Mutating an antibody Fv against a CdiI immunity protein

The target is a CdiI immunity protein domain-containing protein from Chloroflexota.

Target sequence: MDATLTKIQNLERIYIGGFGDDFMDRALDKLMAQQRSEDEISLRVLQADLAELEQRYGIRSDEFAQRYRQGGVGDAADFVEWNALYRMYTKVQNRLSLLQG

Starting Fv, with heavy (HC) and light (LC) chains each numbered sequentially: VH: DVQLQESGPSLVKPSQTLSLTCSVTGDSITNGFWSWIRKFPGNRLEYMGYVTNEGVTYYNPSLKSRISITRDTSKNQYYLDLNSVTTEDTATYYCANYGGGYWGQGTLVTVSA VL: DIVLTQSPATLSVTPGNSVSLSCRASQSVSDILHWYQQKSHESPRLLIKYASERVSGIPSRFRGRGRGTRFRLSINSVETEDFGMYFCQQAKYLPFTFGGGTKLEIK

A model of the two together, with the target as the first chain:
């Protein structure tokens, strides 16, 4: 993790110093586009999984997660999975917004 | 097609336990969360508590020491017990699913000596 | 507990006119606020969930809006069947709480 962040910081210094080039530009564009595409696919899959649970129980996932955190629903296997899916959904959604922004 | 119906006594004496049954038809009570709500004279609604499909309960803290919600999945029924009632517990009692899309017709329970 | 304050307490309207009912929460409930109708001698009927989502079978003249602490229920072109009590309910925080209600009556 620290080694990867160091690489990103070195890339920043390279660009600030005027050493960026078309190859580096295209490589970064491709990396960002690929990650964005993967996150868009993941988000659709997670949305579908969450929708199935929401339909089954009649509760929107953010409300469910609130109840789960408060101890109001217990820890049945479906509920552990539902909370995990919702946390992944919010994480992917947040990452996708950073990639666009 | 989901229907809920409350049943139980309409008159309860102070200090006794109010016991109500909610009979559910058209779906299994193991497929959802189920609630009790009451409406006092003067149109004030109070959320009493719920039971989950796994039997986990939540009780309104205002009722915590007096309330119990239980269920019998073989009869497709869930129950309200409210202990040590006073005249202030006089209300119309409703069973409903958690999301509020289905309600019983309500039963008036009067607490009087 | 979260207090929901509904206003006005009573709203008189001639059928065909439009009305707007207010619900104010003592703290943010995001959009986890629901609207119920209750006519005399009937159970509550869910109209709107999550502030703005109309429940299946509810006429399009019912519209909800709001987020945070301020919510409104609008009824365009009130019909005679719409008269009765209207309650808001928050389900963000336990215990769930209801507003004191608005009575919609014929003018």
């Amino acid at each position: 993790m620290d080694a990867t962040l160091t690489k990103i910081q070195n890339l920043e210094r390279i660009y600030i110093g005027g050493f960026g080039d078309d190859f580096m530009d295209r490589a970064l564009d491709k990396l960002m586009a690929q990650q964005r595409s993967e996150d868009e696919i993941s988000l659709r899959v997670l949305q579908a999984d969450l929708a199935e649970l929401e339909q089954r129980y009649g509760i929107r996932s953010d409300e469910f997660a609130q109840r789960y955190r408060q101890g109001g629903v217990g820890d049945a296997a479906d509920f552990v999975e539902w909370n995990a899916l919702y946390r992944m959904y919010t994480k992917v959604q947040n990452r996708l917004s950073l990639l666009q922004g | 097609d989901v229907q809920l119906q409350e049943s139980g006594p309409s008159l309860v004496k102070p200090s006794q336990t109010l016991s109500l049954t909610c009979s559910v038809t058209g779906d299994s009570i193991t497929n959802g969360f189920w609630s009790w709500i009451r409406k006092f004279p003067g149109n004030r609604l109070e959320y009493m508590g719920y039971v989950t499909n796994e039997g986990v309960t939540y009780y309104n803290p205002s009722l915590k020491s007096r309330i119990s919600i239980t269920r019998d999945t073989s009869k497709n029924q869930y129950y309200l017990d409210l202990n040590s009632v006073t005249t202030e517990d006089t209300a119309t009692y409703y069973c409903a699913n958690y999301g509020g899309g289905y309600w019983g017709q309500g039963t008036l329970v009067t607490v009087s000596a | 507990d979260i207090v929901l304050t509904q206003s006005p307490a009573t709203l008189s309207v001639t059928p065909g006119n439009s009305v707007s009912l207010s619900c104010r929460a003592s703290q943010s409930v995001s959009d986890i606020l629901h609207w119920y109708q209750q006519k005399s001698h009937e159970s509550p009927r869910l109209l709107i969930k999550y502030a703005s989502e109309r429940v299946s079978g509810i006429p399009s003249r019912f519209r909800g809006r709001g987020r945070g602490t301020r919510f409104r229920l609008s009824i365009n072109s009130v019909e005679t069947e719409d008269f009765g009590m209207y309650f808001c309910q928050q389900a963000k925080y336990l215990p769930f709480t209801f507003g004191g209600g608005t009575k919609l009556e014929i003018k």

All structures and binding effects here are model predictions, and experiments might show otherwise.

What happens with LC A91S+K92F, where both original residues hydrogen-bond to target R67 through their backbones? The design is computed to be favorable and becomes the parent, the basis for further mutations. Both backbone bonds persist, LC S91 adds a hydrogen bond to target E63, and LC F92 lies against target Q66 and bonds to it through the backbone. Either the hydroxyl or the ring could explain the gain.

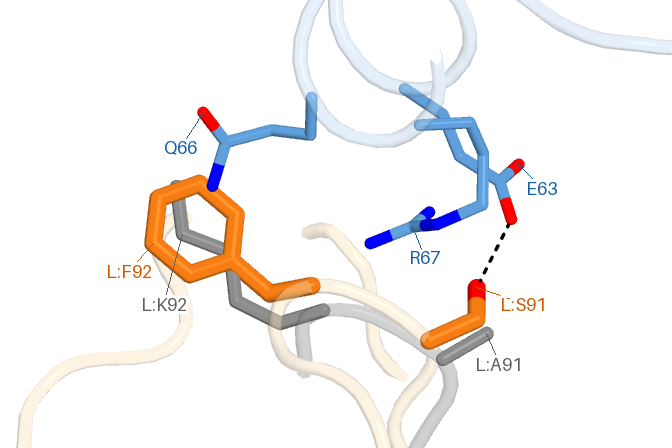
LC A91S+K92F beside target E63, Q66 and R67, with old side chains gray, new ones orange and target residues blue. In every panel, a dashed line is a polar contact in that particular model; the text counts only contacts that most of the models share.

HC Y50 hydrogen-bonds to the backbone of target G72, and LC F96 rests on target R67. How does HC Y50E + LC F96L fare? It is computed to be favorable, and both mutations are carried forward. HC E50 forms a salt bridge with R67, which LC L96 only grazes. Pairing the arginine's charge probably outweighs the lost aromatic contacts.

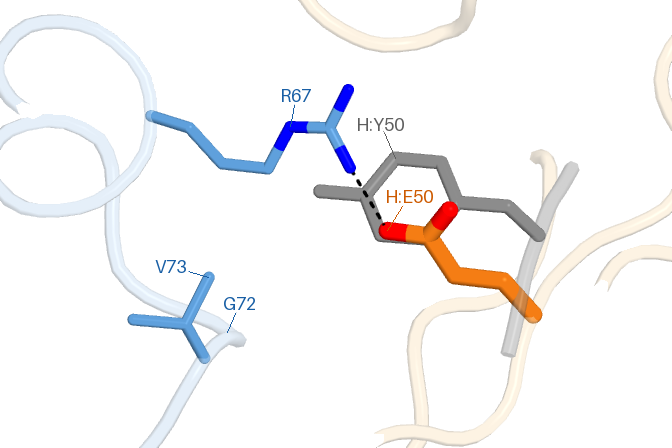
HC Y50E with target R67, G72 and V73.

What about HC F33V + LC Y93F? The phenylalanine contacts target Y57, I59, R67, V73 and F79, while the tyrosine skims target Q66 and Q70. This pair is computed to be strongly unfavorable. HC V33 scarcely reaches Y57 and F79, whereas LC F93 remains peripheral. Valine is probably too small to cover this largely hydrophobic patch.

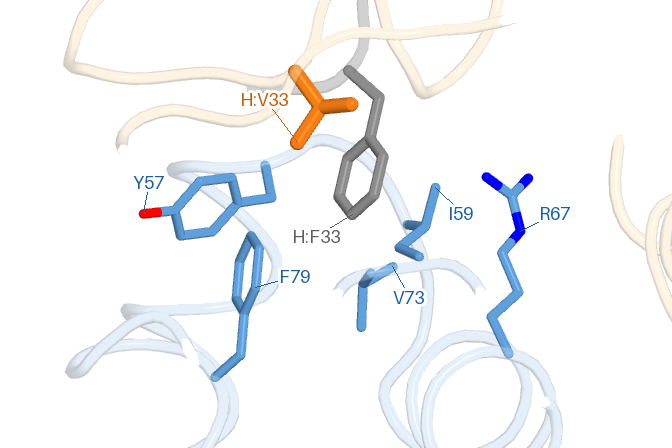
HC F33V with target Y57, I59, R67, V73 and F79.

HC G32 grazes target Y57, and LC I32 sits against target E63. What follows from HC G32Q + LC I32V? The effect is computed to be strongly unfavorable. Valine still meets E63, glutamine finds no steady partner, and LC backbone bonds to target Q70 disappear. The HC loop may need glycine's flexibility, though the contacts do not establish this.

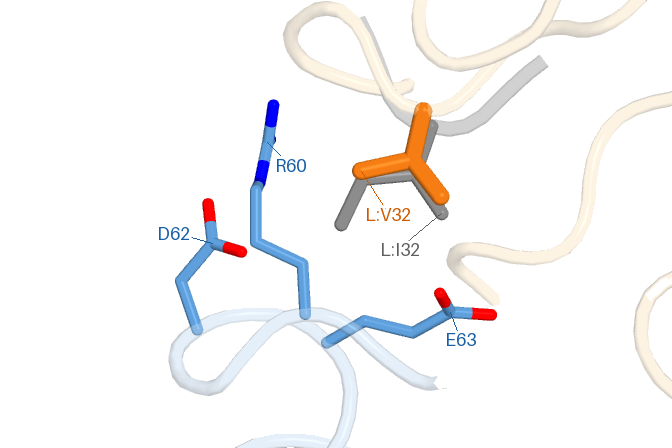
LC I32V with target R60, D62 and E63.

Where does HC T52S + LC Y50P lead? The threonine touches target V73 and F79, while the tyrosine packs against and hydrogen-bonds to target R60 and E63. The design is computed to be strongly unfavorable. No reliable bound arrangement emerges, so any explanation is tentative, but proline lacks tyrosine's aromatic ring and hydroxyl and may distort the loop.

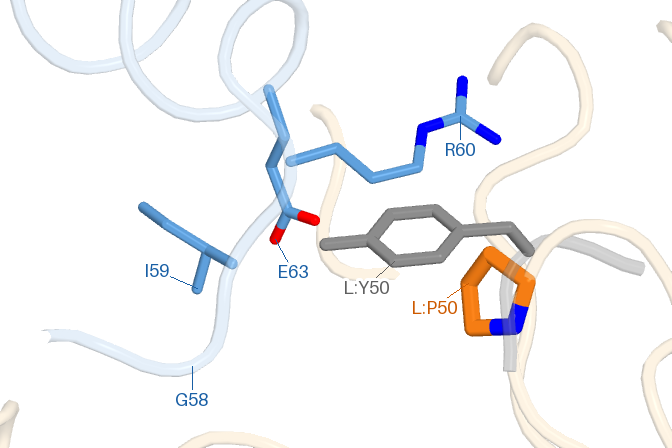
LC Y50P with target G58, I59, R60 and E63.

With HC T52 against target V73 and F79, and LC I32 against target E63, what does HC T52L + LC I32F do? Computed to be favorable, this design becomes the parent. Leucine keeps threonine's partners, LC F32 spans target D62, E63 and Q66, and HC F33 now reaches target F64. Leucine may suit its nonpolar neighbors better, though the pairing leaves the credit unresolved.

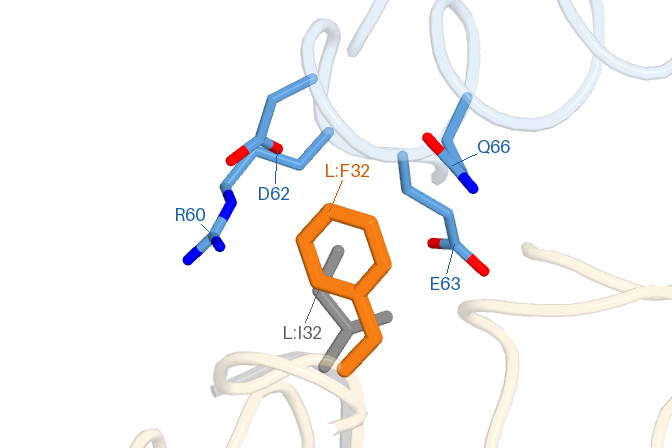
LC I32F with target R60, D62, E63 and Q66.

HC L52 now covers target V73 and F79, while LC D31 forms a salt bridge with target R60 near the like-charged D62. What comes of HC L52P + LC D31Y? The change is computed to be strongly unfavorable. LC Y31 hydrogen-bonds to R60 and D62, but proline loses V73, and HC F33 loses target F64 and R67. Disrupted HC packing probably outweighs the new bonds.

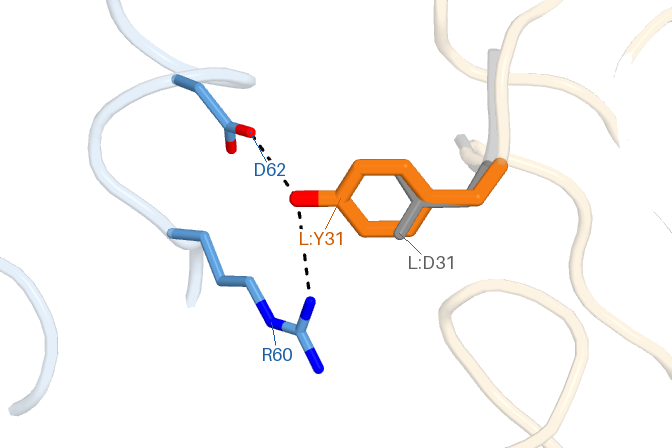
LC D31Y with target R60 and D62.

How about HC G99A + LC L94D? The glycine lightly brushes target Y57, G58 and I59, and the leucine lies against target R67 and Q70. Together the mutations are computed to be strongly unfavorable. Alanine settles onto G58 and I59, but aspartate retains only a backbone bond to Q70 and forms no salt bridge with R67. Losing leucine's packing may be costly, or alanine may disturb HC Y98, which stops packing against target E63.

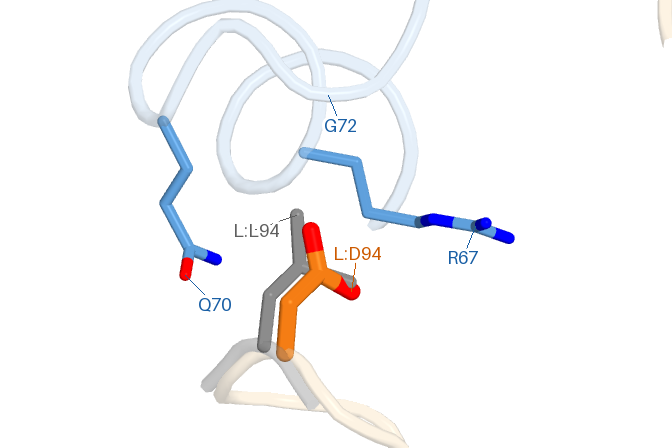
LC L94D with target R67, Q70 and G72.

What if HC L52Y + LC Y93R replaces the leucine on target V73 and F79 and the tyrosine skimming target Q66 and Q70? The result is computed to be strongly unfavorable. HC Y52 keeps leucine's partners and bonds to the target backbone at G72 and V73, while arginine hardly reaches Q70. However, neighboring HC residues lose contacts with target Y57, F64 and A76, suggesting that the larger ring displaces them.

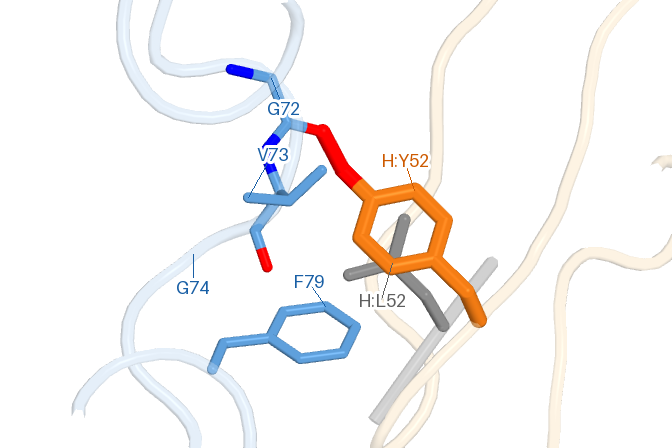
HC L52Y with target G72, V73, G74 and F79.

LC D31 pairs with target R60, while LC F92 rests on target Q66 and makes backbone bonds to Q66 and Q70. What does LC D31Y+F92Y bring? It is computed to be about neutral, so the parent stays. LC Y92 preserves those contacts, LC Y31 hydrogen-bonds to target R60 and D62, and LC E53 takes up a salt bridge with R60. This looks like an even exchange, and it points toward proline as the liability in HC L52P + LC D31Y.

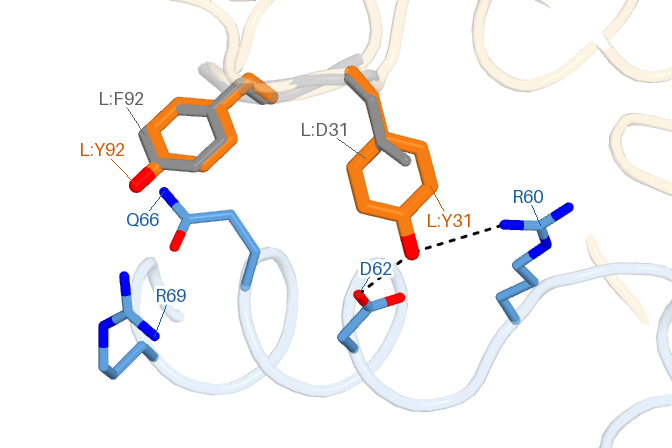
LC D31Y+F92Y with target R60, D62, Q66 and R69.

HC G32 and LC L96 only brush target Y57 and R67, respectively. How does HC G32I + LC L96E turn out? This design is computed to be strongly unfavorable. Neither replacement makes a firm contact, and HC contacts with target Y57, F64 and A76 are lost. Isoleucine may strain its loop, while glutamate may shed water without a compensating salt bridge.

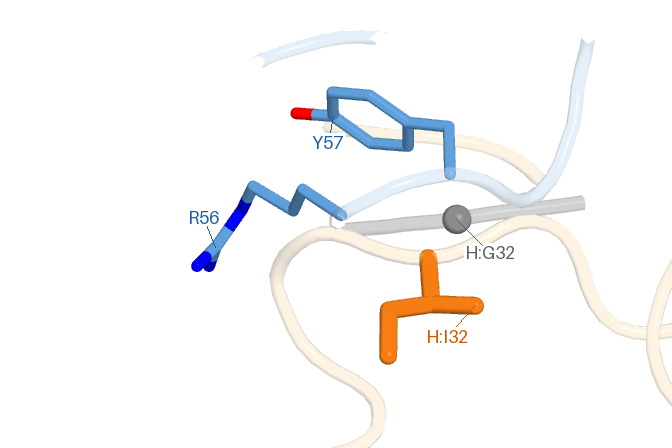
HC G32I with target R56 and Y57.

And HC G32M + LC D31E, which changes the same glycine near target Y57 and the aspartate paired with target R60? The combination is computed to be unfavorable. Glutamate keeps the salt bridge and remains near target D62, while methionine merely skims target R56 and Y57. The same HC contacts vanish as with isoleucine, again suggesting that this loop prefers glycine.

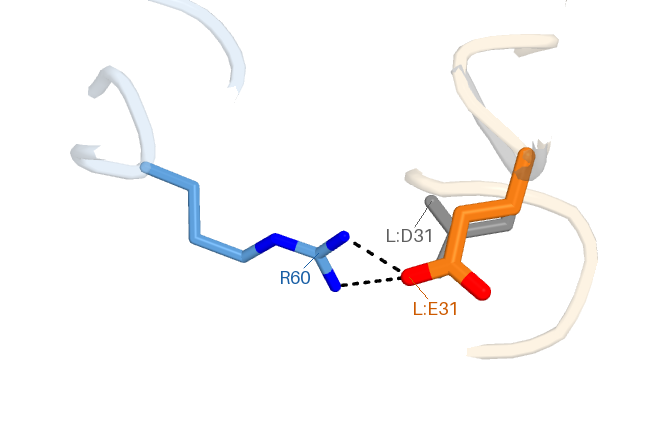
LC D31E with target R60.

What does LC D31N+Y50D do, given that the aspartate pairs with target R60 and the tyrosine bonds to both R60's backbone and target E63? It is computed to be unfavorable. LC N31 hydrogen-bonds to R60, and LC D50 forms a salt bridge with it but sits near E63. Replacing a hydrogen bond to E63 with charge repulsion is a plausible cost.

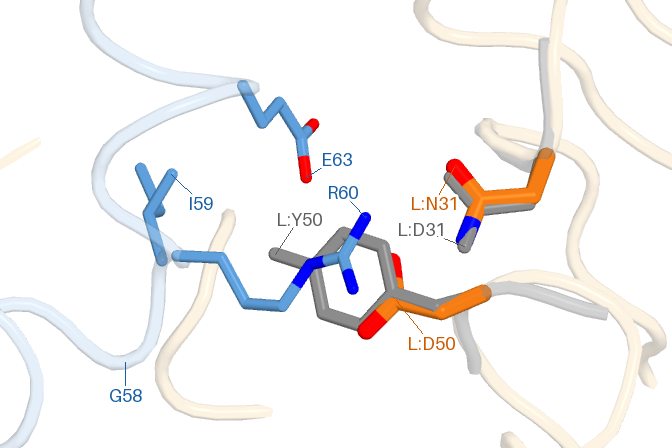
LC D31N+Y50D with target G58, I59, R60 and E63.

LC F32 spans target D62, E63 and Q66, while LC Y93 grazes target Q66 and Q70. What is the effect of LC F32V+Y93F? It is computed to be roughly neutral, and the parent is kept. Valine touches only E63, and LC F93 stays marginal. The ring at LC 32 thus seems dispensable, hinting that the HC mutations mattered more when paired earlier with LC I32V, I32F or Y93F.

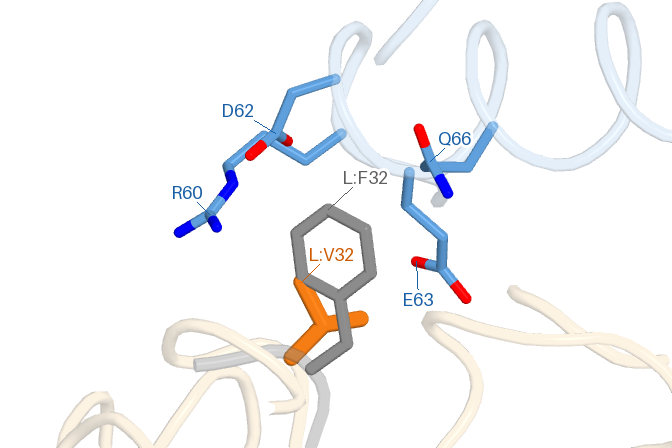
LC F32V with target R60, D62, E63 and Q66.

What happens with HC Y58M+Y98L? HC Y58 hardly meets target G72, whereas HC Y98 lies against target I59, E63 and R67 and hydrogen-bonds to E63. The pair is computed to be unfavorable. Methionine stays peripheral, and leucine holds no stable target contact, so losing the ring and hydroxyl of HC Y98 is the likelier cause.

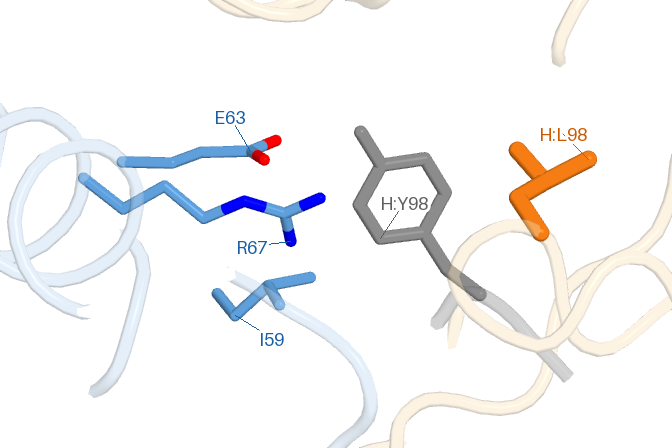
HC Y98L with target I59, E63 and R67.

The best design overall carries HC Y50E+T52L and LC I32F+A91S+K92F+F96L. It is computed to be far more favorable than the start, with moderate confidence in its predicted interface.

Final sequence: VH: DVQLQESGPSLVKPSQTLSLTCSVTGDSITNGFWSWIRKFPGNRLEYMGEVLNEGVTYYNPSLKSRISITRDTSKNQYYLDLNSVTTEDTATYYCANYGGGYWGQGTLVTVSA VL: DIVLTQSPATLSVTPGNSVSLSCRASQSVSDFLHWYQQKSHESPRLLIKYASERVSGIPSRFRGRGRGTRFRLSINSVETEDFGMYFCQQSFYLPLTFGGGTKLEIK

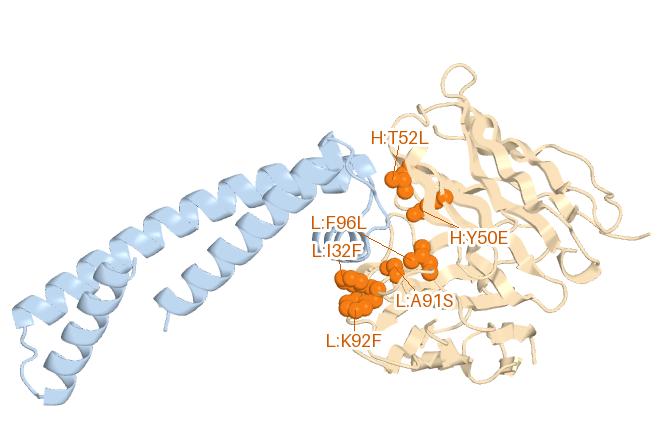
The final complex, with the target pale blue, the binder pale orange and side chains that differ from the start as orange spheres.

So what does this target want from a binder? The predictions favor aromatic HC F33 and nonpolar HC L52 over the target patch around V73 and F79, with acidic HC E50 facing target R67. Around target E63, they favor hydroxyl groups from HC Y98, LC Y50 and LC S91. Along target Q66, R67 and Q70, they favor an aromatic ring at LC 92 and leucine at LC 94, while LC 31, 32 and 93 appear to allow some variety.

The predictions argue against shrinking HC F33, replacing HC G32 or Y98, putting proline or tyrosine at HC 52, putting proline at LC 50, or adding acids at LC 50, 94 or 96. Because the mutations all come in pairs, each single-position preference remains an inference.